A tryptophan in a target helix, flanked by small alanines, is the landmark of this site on UPF0301 protein Hneap_1356, from Pseudomonadota. Nearby strands and loops complete the surface that faces a 93-residue minibinder. Structures and effects on binding alike come from a model's predictions, not from measurement.

Target sequence: MIKFPPEDHSQTPTIEAQDKRPARTSTISFTDPIQLKNQILIAMPSLDDPNFNHTVTYVCEHNEDGAMGITINRPLDVTLGDIFDHMKISCSNPSIRGRPVFMGGPVALERGFVLHTPHGGWESTLEITDEIGLTTSKDILQALAEGAGPARAVIALGYSGWSEGQLEQELADNTWLTVAATTELIFDYPVEERWAAAARSLGVDMNLLSGEAGHA

Starting binder: EDLLEFLARKGPGNLFDRFQAVAEFVRENPEALDDPRQARNIAYFALFFFEFYMEYGDEEELAFLRRFFQVPGLRRVILRYARNPELLDFVRQ

Here is the predicted structure of the unmutated complex.
């Protein structure tokens, strides 16, 4: 398990999310809902805040128990090399060591997540799609340090969680716009361009505005 | 019909198509600007489109943005609900 204690909690952006927990079985919440796994959430701007944070969050999991996501455009002052040093992983390659680490969300800020493509057989991988995985085991970090890791990766600390029904309610409240994710958006666009790239992708997949999908 | 239901009915389109749909709704439903919930949602979209198109818009998109903010009643809604100083300056003149 990748673990990295946060050293400066006062710099962590505030993200409104509840801890996800399995509670009880619900058989009705997914008969006809919009499935948001492998979608991008674009935060609507705050009307009350004179400054705007244009967060872009990738939804890794969405089911009857809730949802989990990784924010992909909030770099931390921590680099991959800092994670390697903390975990006693040897790496002298400056380009690997200098790779950014992202604030993935406010939950479990000490836990590391590697969002990646392609799949590579690491021990603790959630297979989000046929191409995209989320790995939490140390073996992926060792592979990255040796130059044998996934071709494309976002390394994050922490995640966003939504409880049962919470993400759906936030969509109904116009808190988020949604688009289908692409590997180019997640992995290839410069961080500062990800919000605009996501916004340009709005279209058919902005179906949170369709009441039909959220009503069954 | 409120704004979100209207947008759902319009079907697929790109971001600019969505902006045009919001503008169409406001023009055809001016009373929505007097309903606090609908006015707030219109303000959310206005601010989103302002932020995007002021930075990334081409000549046609910017011209449309300027026309959108001239819709009767929209200035009042923005001044009531929005706190973004660049948008407020844009709307005030």

Both chains begin with a Leu47 and a Phe52, so watch whose residue is whose.

Q: The binder's Gly11 sits in a loop, with no lasting target contact. What does G11A do?

A: Predicted affinity rises, and Ala11 is carried forward. Its methyl group meets the target's Val204, while the binder's Pro85 leaves target Pro50. A little extra buried nonpolar surface may explain the gain.

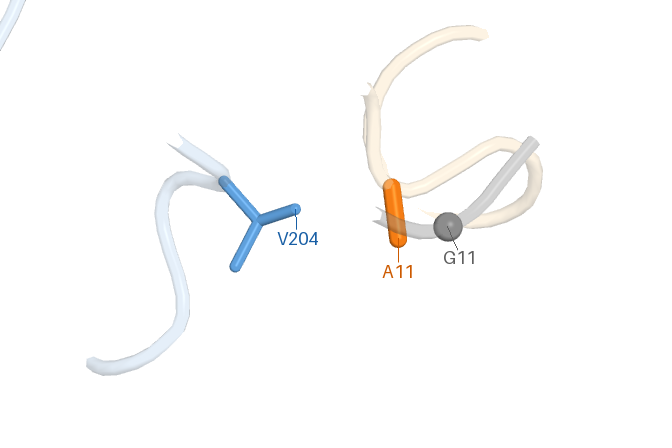
G11A beside target Val204, with the old side chain gray, the new one orange and target residues blue. Only one of the repeated predictions is pictured each time, with dashes for its possible hydrogen bonds; the text counts only contacts that most of the models share.

Q: In the binder's fourth helix, Phe45 rests on target Met44, Asn174 and Leu177, and Arg40 grazes target Leu47 and Asp173. Binder loop residues Gly13 and Ala82 only brush the target. What follows from G13Y, R40H, F45L and A82N together?

A: The variant scores far below the best design so far and is dropped. The model cannot place it reliably. Losing the aromatic ring may matter, but no substitution can be singled out.

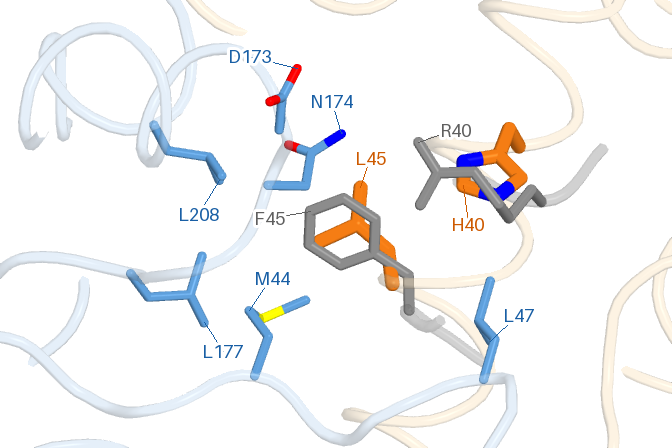
F45L and R40H near target Met44, Leu47, Asp173, Asn174 and Leu177.

Q: The binder's Ala11 touches target Val204. On its fourth helix, Asn41 meets target Asn174 and Tyr44 lies against target Ser46 and Leu47, while its Phe90 has no regular contact. How do A11G, N41D, Y44N and F90Y fare?

A: This combination is far less likely to bind, by the model, and is discarded. No dependable pose emerges. It undoes the earlier gain and makes the helix face more polar, and either could contribute.

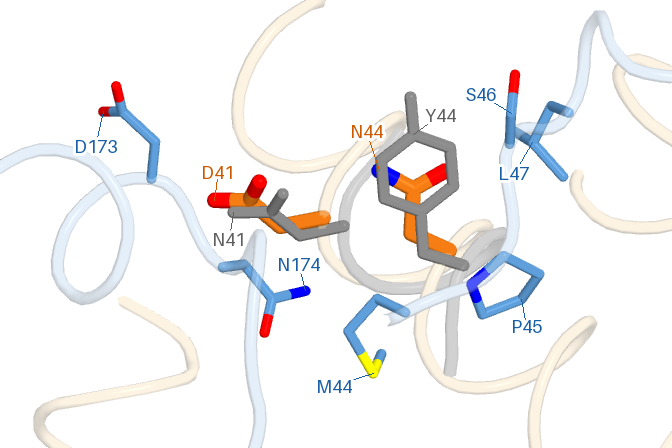
Y44N and N41D, laid onto the earlier design's pose, near target Pro45, Ser46, Leu47 and Asn174.

Q: Suppose only the binder's Tyr44 changes, where it lies against target Ser46 and Leu47. What comes of Y44L?

A: It is predicted to strengthen binding, so Leu44 stays. The leucine touches target Pro45 and Leu47. The binder's Arg40 now rests on target Leu47, and its Phe48 trades target Leu202 for target Phe52. A smaller aliphatic side chain probably lets the helix settle against this nonpolar loop.

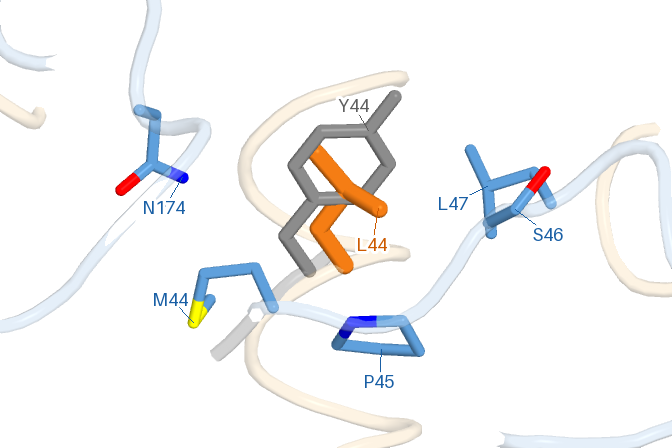
Y44L among target Met44, Pro45, Ser46 and Leu47.

Q: The binder's Leu4, in its first helix, and its Asn41 both touch target Asn174. Its Leu44 covers target Pro45 and Leu47, and its own Leu47 also meets that proline. What about L4I, N41T, L44R and L47N?

A: Predicted affinity falls steeply, and the set is not kept. Ile4 holds its contact, Thr41 scarcely reaches Asn174, Arg44 hydrogen-bonds to the backbone of Pro45, and Asn47 stays against that proline. The binder's Phe48 and Glu51 stop packing against target Phe52, and its Phe45 leaves target Leu177. Looser packing is a plausible cause, though which substitution produces it is unclear.

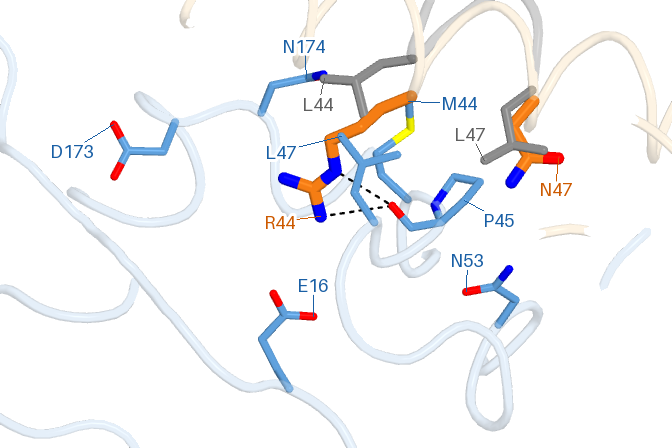
L44R and L47N near target Met44, Pro45, Leu47 and Asn174.

Q: The binder's Leu44 still lies on target Pro45 and Leu47, and its loop residue Asn84 just brushes target Pro50. Its helical Ala23 and Arg37 make no lasting target contacts. Where do A23G, R37K, L44I and N84H take us?

A: The variant scores above the best design so far and replaces it, with all four substitutions. Ile44 adds target Met44 to its contacts, and His84 hydrogen-bonds to the backbone of Pro50. Gly23 and Lys37 remain off the interface. Either new interaction could help, but the credit belongs to the group.

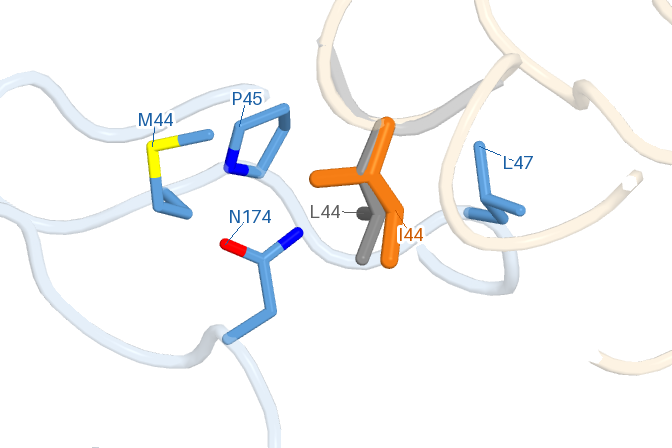
L44I among target Met44, Pro45, Leu47 and Asn174.

Q: The binder's Leu47, on the fourth helix, leans on target Pro45. What happens with the shorter side chain of L47V?

A: Predicted affinity holds about level, and leucine remains. Valine still reaches the proline, although the binder's Arg83 loses its backbone hydrogen bond to target Leu47. A modest nonpolar group seems sufficient here.

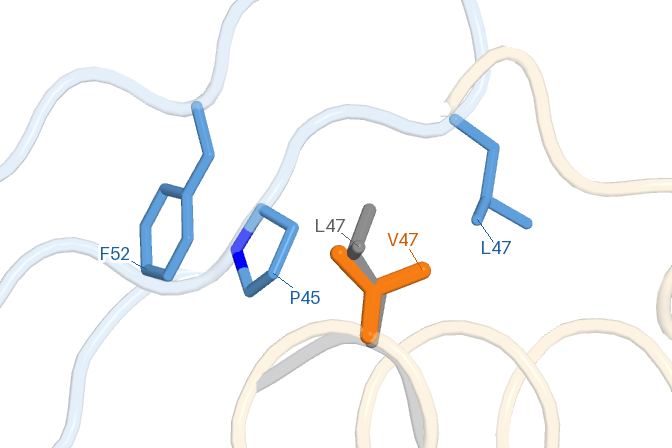
L47V near target Pro45, Leu47 and Phe52.

Q: The binder's Tyr56 covers target Trp195 and Ala196, with a backbone hydrogen bond to target Arg200. Its Phe45 touches target Met44 and Asn174, and its Tyr81 grazes target Leu47. Its Arg83 bonds to that leucine, backbone to backbone, and rests on target Asp48. What do F45L, Y56D, Y81F and R83K do?

A: Together they are predicted to weaken binding greatly, and none is retained. The model finds no trustworthy arrangement. Aspartate looks ill suited to a nonpolar patch near target Glu192, but its effect is not isolated.

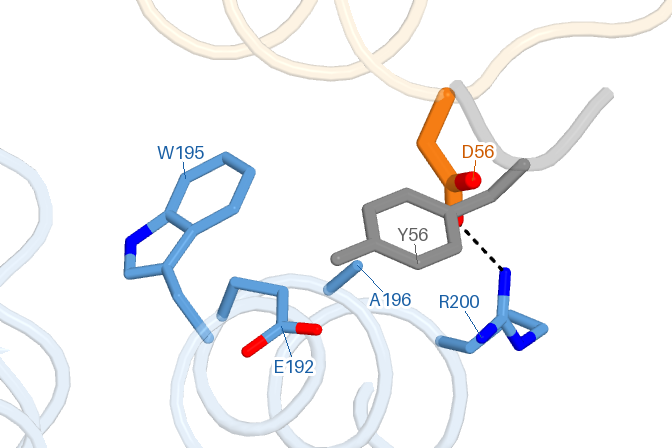
Y56D near target Glu192, Trp195, Ala196 and Arg200.

Q: Take the binder's Arg83 alone, in its loop beside target Leu47 and Asp48. How does R83F compare?

A: It scores far below the best design so far, so arginine stays. Phenylalanine touches target Leu47, but the backbone bond and the Asp48 contact disappear, and packing along the fourth helix thins. Since L47V shed the same bond harmlessly, losing a positive charge beside target Asp48 and Asp49, or accommodating a ring, is the likelier cause.

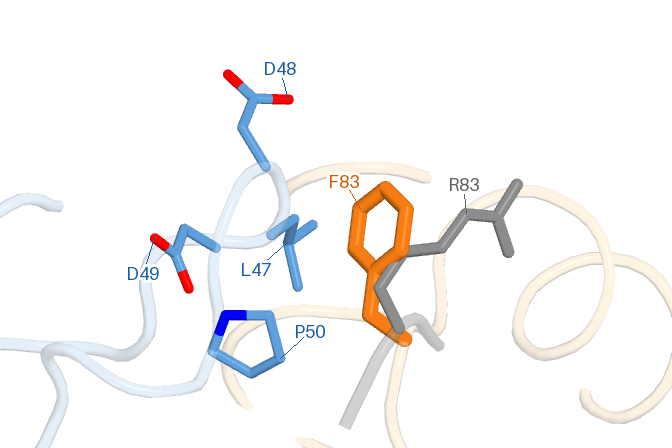
R83F beside target Leu47, Asp48, Asp49 and Pro50.

Q: The binder's Tyr56, on the fourth helix, lies over target Trp195 and Ala196 and bonds to target Arg200. What is the effect of Y56R?

A: Predicted affinity falls sharply, and tyrosine is retained. Arginine keeps the same partners, and only the contact between binder Phe48 and target Ile42 goes, so the contacts explain little. Perhaps a flexible, charged chain covers this patch less well than a flat ring.

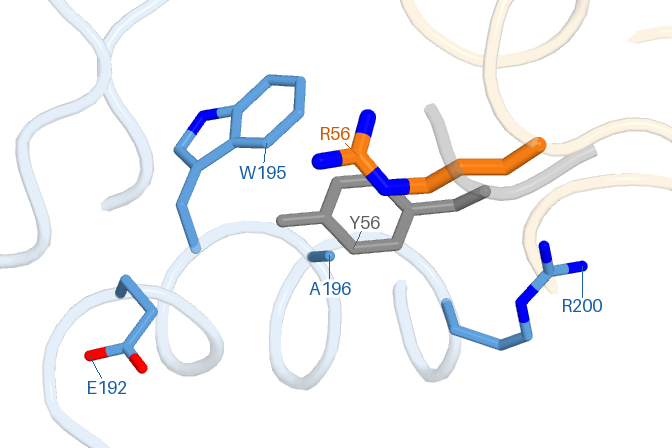
Y56R near target Glu192, Trp195, Ala196 and Arg200.

Q: Return to the binder's Leu47, against target Pro45. What does the larger side chain of L47W bring?

A: By the model, this variant is less likely to bind, and it is set aside. Tryptophan reaches target Pro45, Ser46, Leu47 and Phe52, yet the binder's Ile44 loses Pro45 and its Arg83 loses the backbone bond. The big ring may gain its contacts by displacing its neighbours.

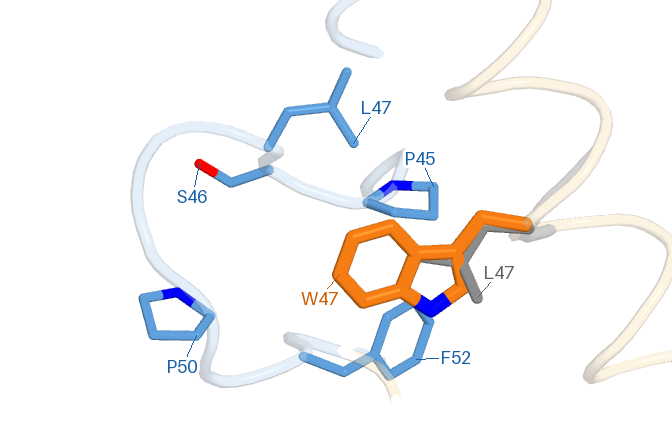
L47W, with the old binder laid onto the new pose, near target Pro45, Ser46, Leu47 and Phe52.

Q: The binder's Phe52, also on the fourth helix, sits against target Trp195, Ala196, Ala199 and Arg200. What follows from F52K?

A: Predicted affinity falls a long way, so phenylalanine stays. The complex no longer has a credible pose. The small alanines probably leave room for a ring beside the tryptophan, whereas lysine would bring a charge into that nonpolar space, close to a positive arginine.

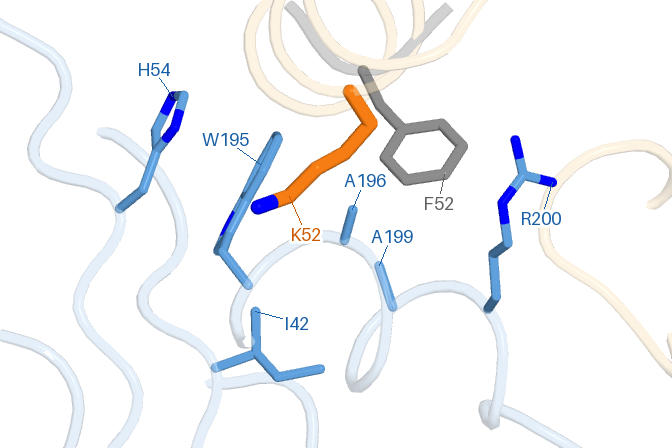
F52K, laid onto the earlier design's pose, near target Trp195, Ala196, Ala199 and Arg200.

Q: The binder's Ile44 touches target Met44, Pro45 and Leu47. What does trimming it with I44V do?

A: The two designs score about alike, and isoleucine remains. Valine keeps the same partners, suggesting that the extra carbon contributes little.

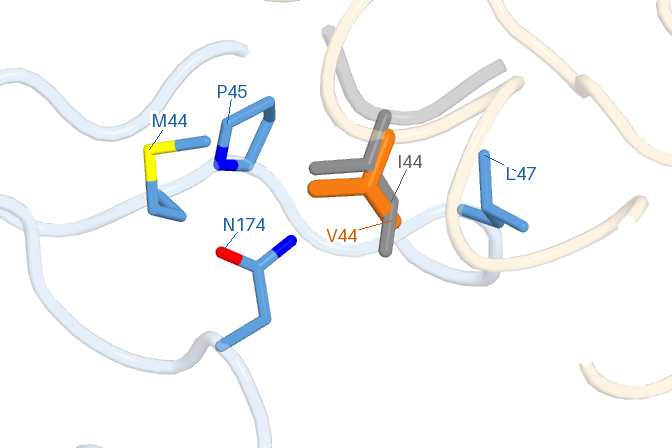
I44V among target Met44, Pro45, Leu47 and Asn174.

Q: And if that same Ile44, against target Met44, Pro45 and Leu47, takes on a charge through I44R?

A: Predicted binding is essentially unchanged, and isoleucine again stays. Arginine packs against target Met44 and Leu47 and hydrogen-bonds to the backbone at target Pro45, Asp173 and Asn174. Its stalk apparently supplies nonpolar contact while its tip finds polar partners. Arg44 alone thus seems unlikely to explain the earlier drop with L4I, N41T and L47N, though the background differs.

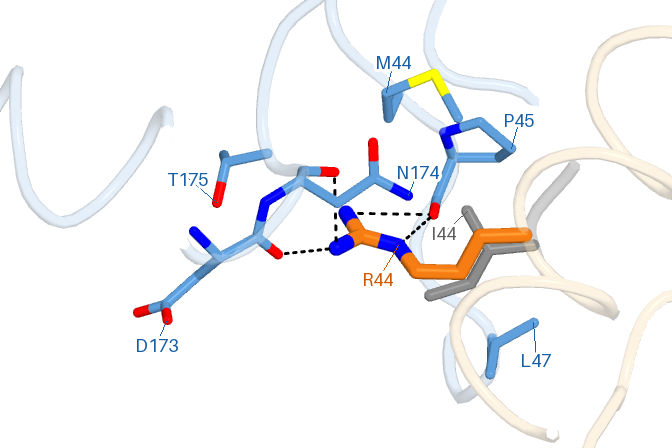
I44R near target Met44, Pro45, Leu47, Asp173 and Asn174.

Q: The binder's Phe48, on the fourth helix, nestles among target Ile42, Met44, Pro45, Phe52, Leu177 and Trp195. Its Phe52 lies on the Trp195 helix, its Arg83 meets target Leu47 and Asp48, and its Asn41 grazes target Asn174. How do N41D, F48Y, F52L and R83A fare?

A: They are predicted to weaken binding severely and are dropped. No convincing pose remains. A hydroxyl in a greasy pocket, a missing ring and a lost positive charge are all possible causes that this trial cannot separate.

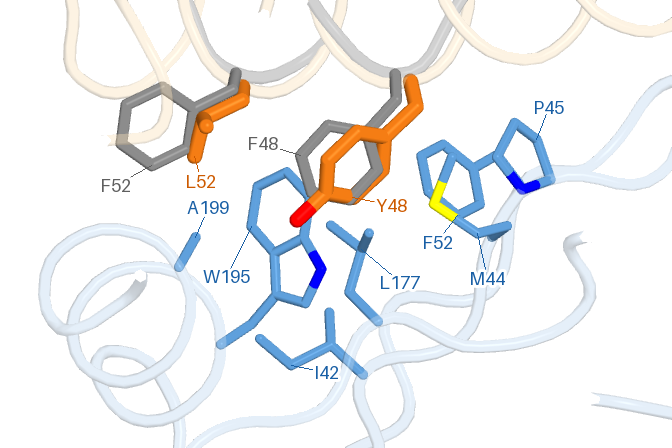
F48Y and F52L, laid onto the earlier design's pose, near target Ile42, Met44, Phe52, Leu177 and Trp195.

Q: The binder's Ile44, against target Met44, Pro45 and Leu47, began as tyrosine. What does I44Y do now?

A: It scores far below the best design so far and is not adopted. Tyrosine touches target Pro45 and Leu47 but misses Met44, while the binder's Phe48 gains target Ala199. A broad, rigid ring seems to fit worse here than compact branched chains or a flexible arginine.

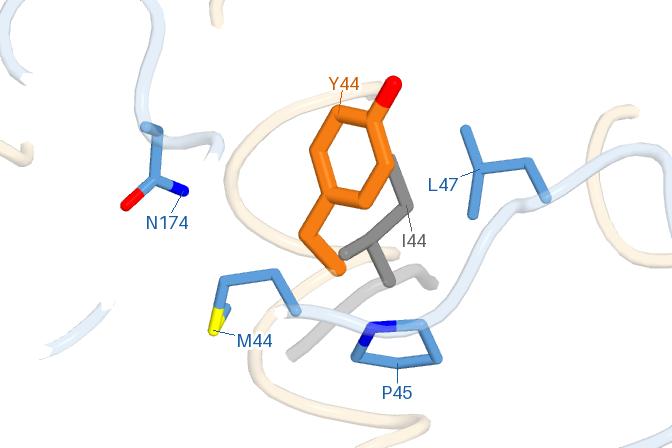
I44Y among target Met44, Pro45, Leu47 and Asn174.

The best design overall comes from the sixth trial and differs from the start by G11A, A23G, R37K, Y44I and N84H. It scores far above the starting binder, and the model is confident of its interface.

Final binder: EDLLEFLARKAPGNLFDRFQAVGEFVRENPEALDDPKQARNIAIFALFFFEFYMEYGDEEELAFLRRFFQVPGLRRVILRYARHPELLDFVRQ

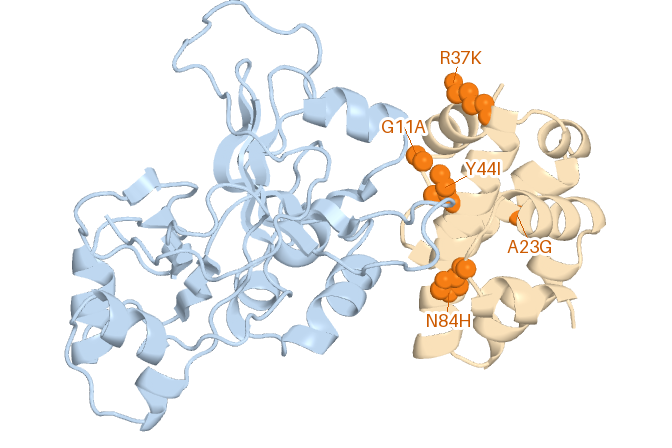
The whole final complex, with the target pale blue, the binder pale orange and side chains that differ from the start as orange spheres.

The predictions favor a helix that presents aromatic rings to the surface around the target's Trp195. The binder's Phe52 and Tyr56 lie against that tryptophan's helix, and a positive side chain at either position is heavily penalized. Its Phe48 fills the neighbouring nonpolar pocket with Phe45 alongside, although neither was changed alone.

Against the target's Pro45 loop, the model prefers slimmer side chains. Binder position 44 takes isoleucine, valine or arginine about equally and favors leucine over tyrosine, while position 47 takes leucine or valine. Avoid tyrosine at the first and tryptophan at the second.

At the edges, the predictions favor alanine over glycine at binder position 11, and arginine over phenylalanine at 83, beside the target's Asp48. The binder's Arg40 forms a salt bridge with that aspartate, and its Glu51 and His84 hydrogen-bond to target His54 and the Pro50 backbone respectively, but their separate contributions remain untested.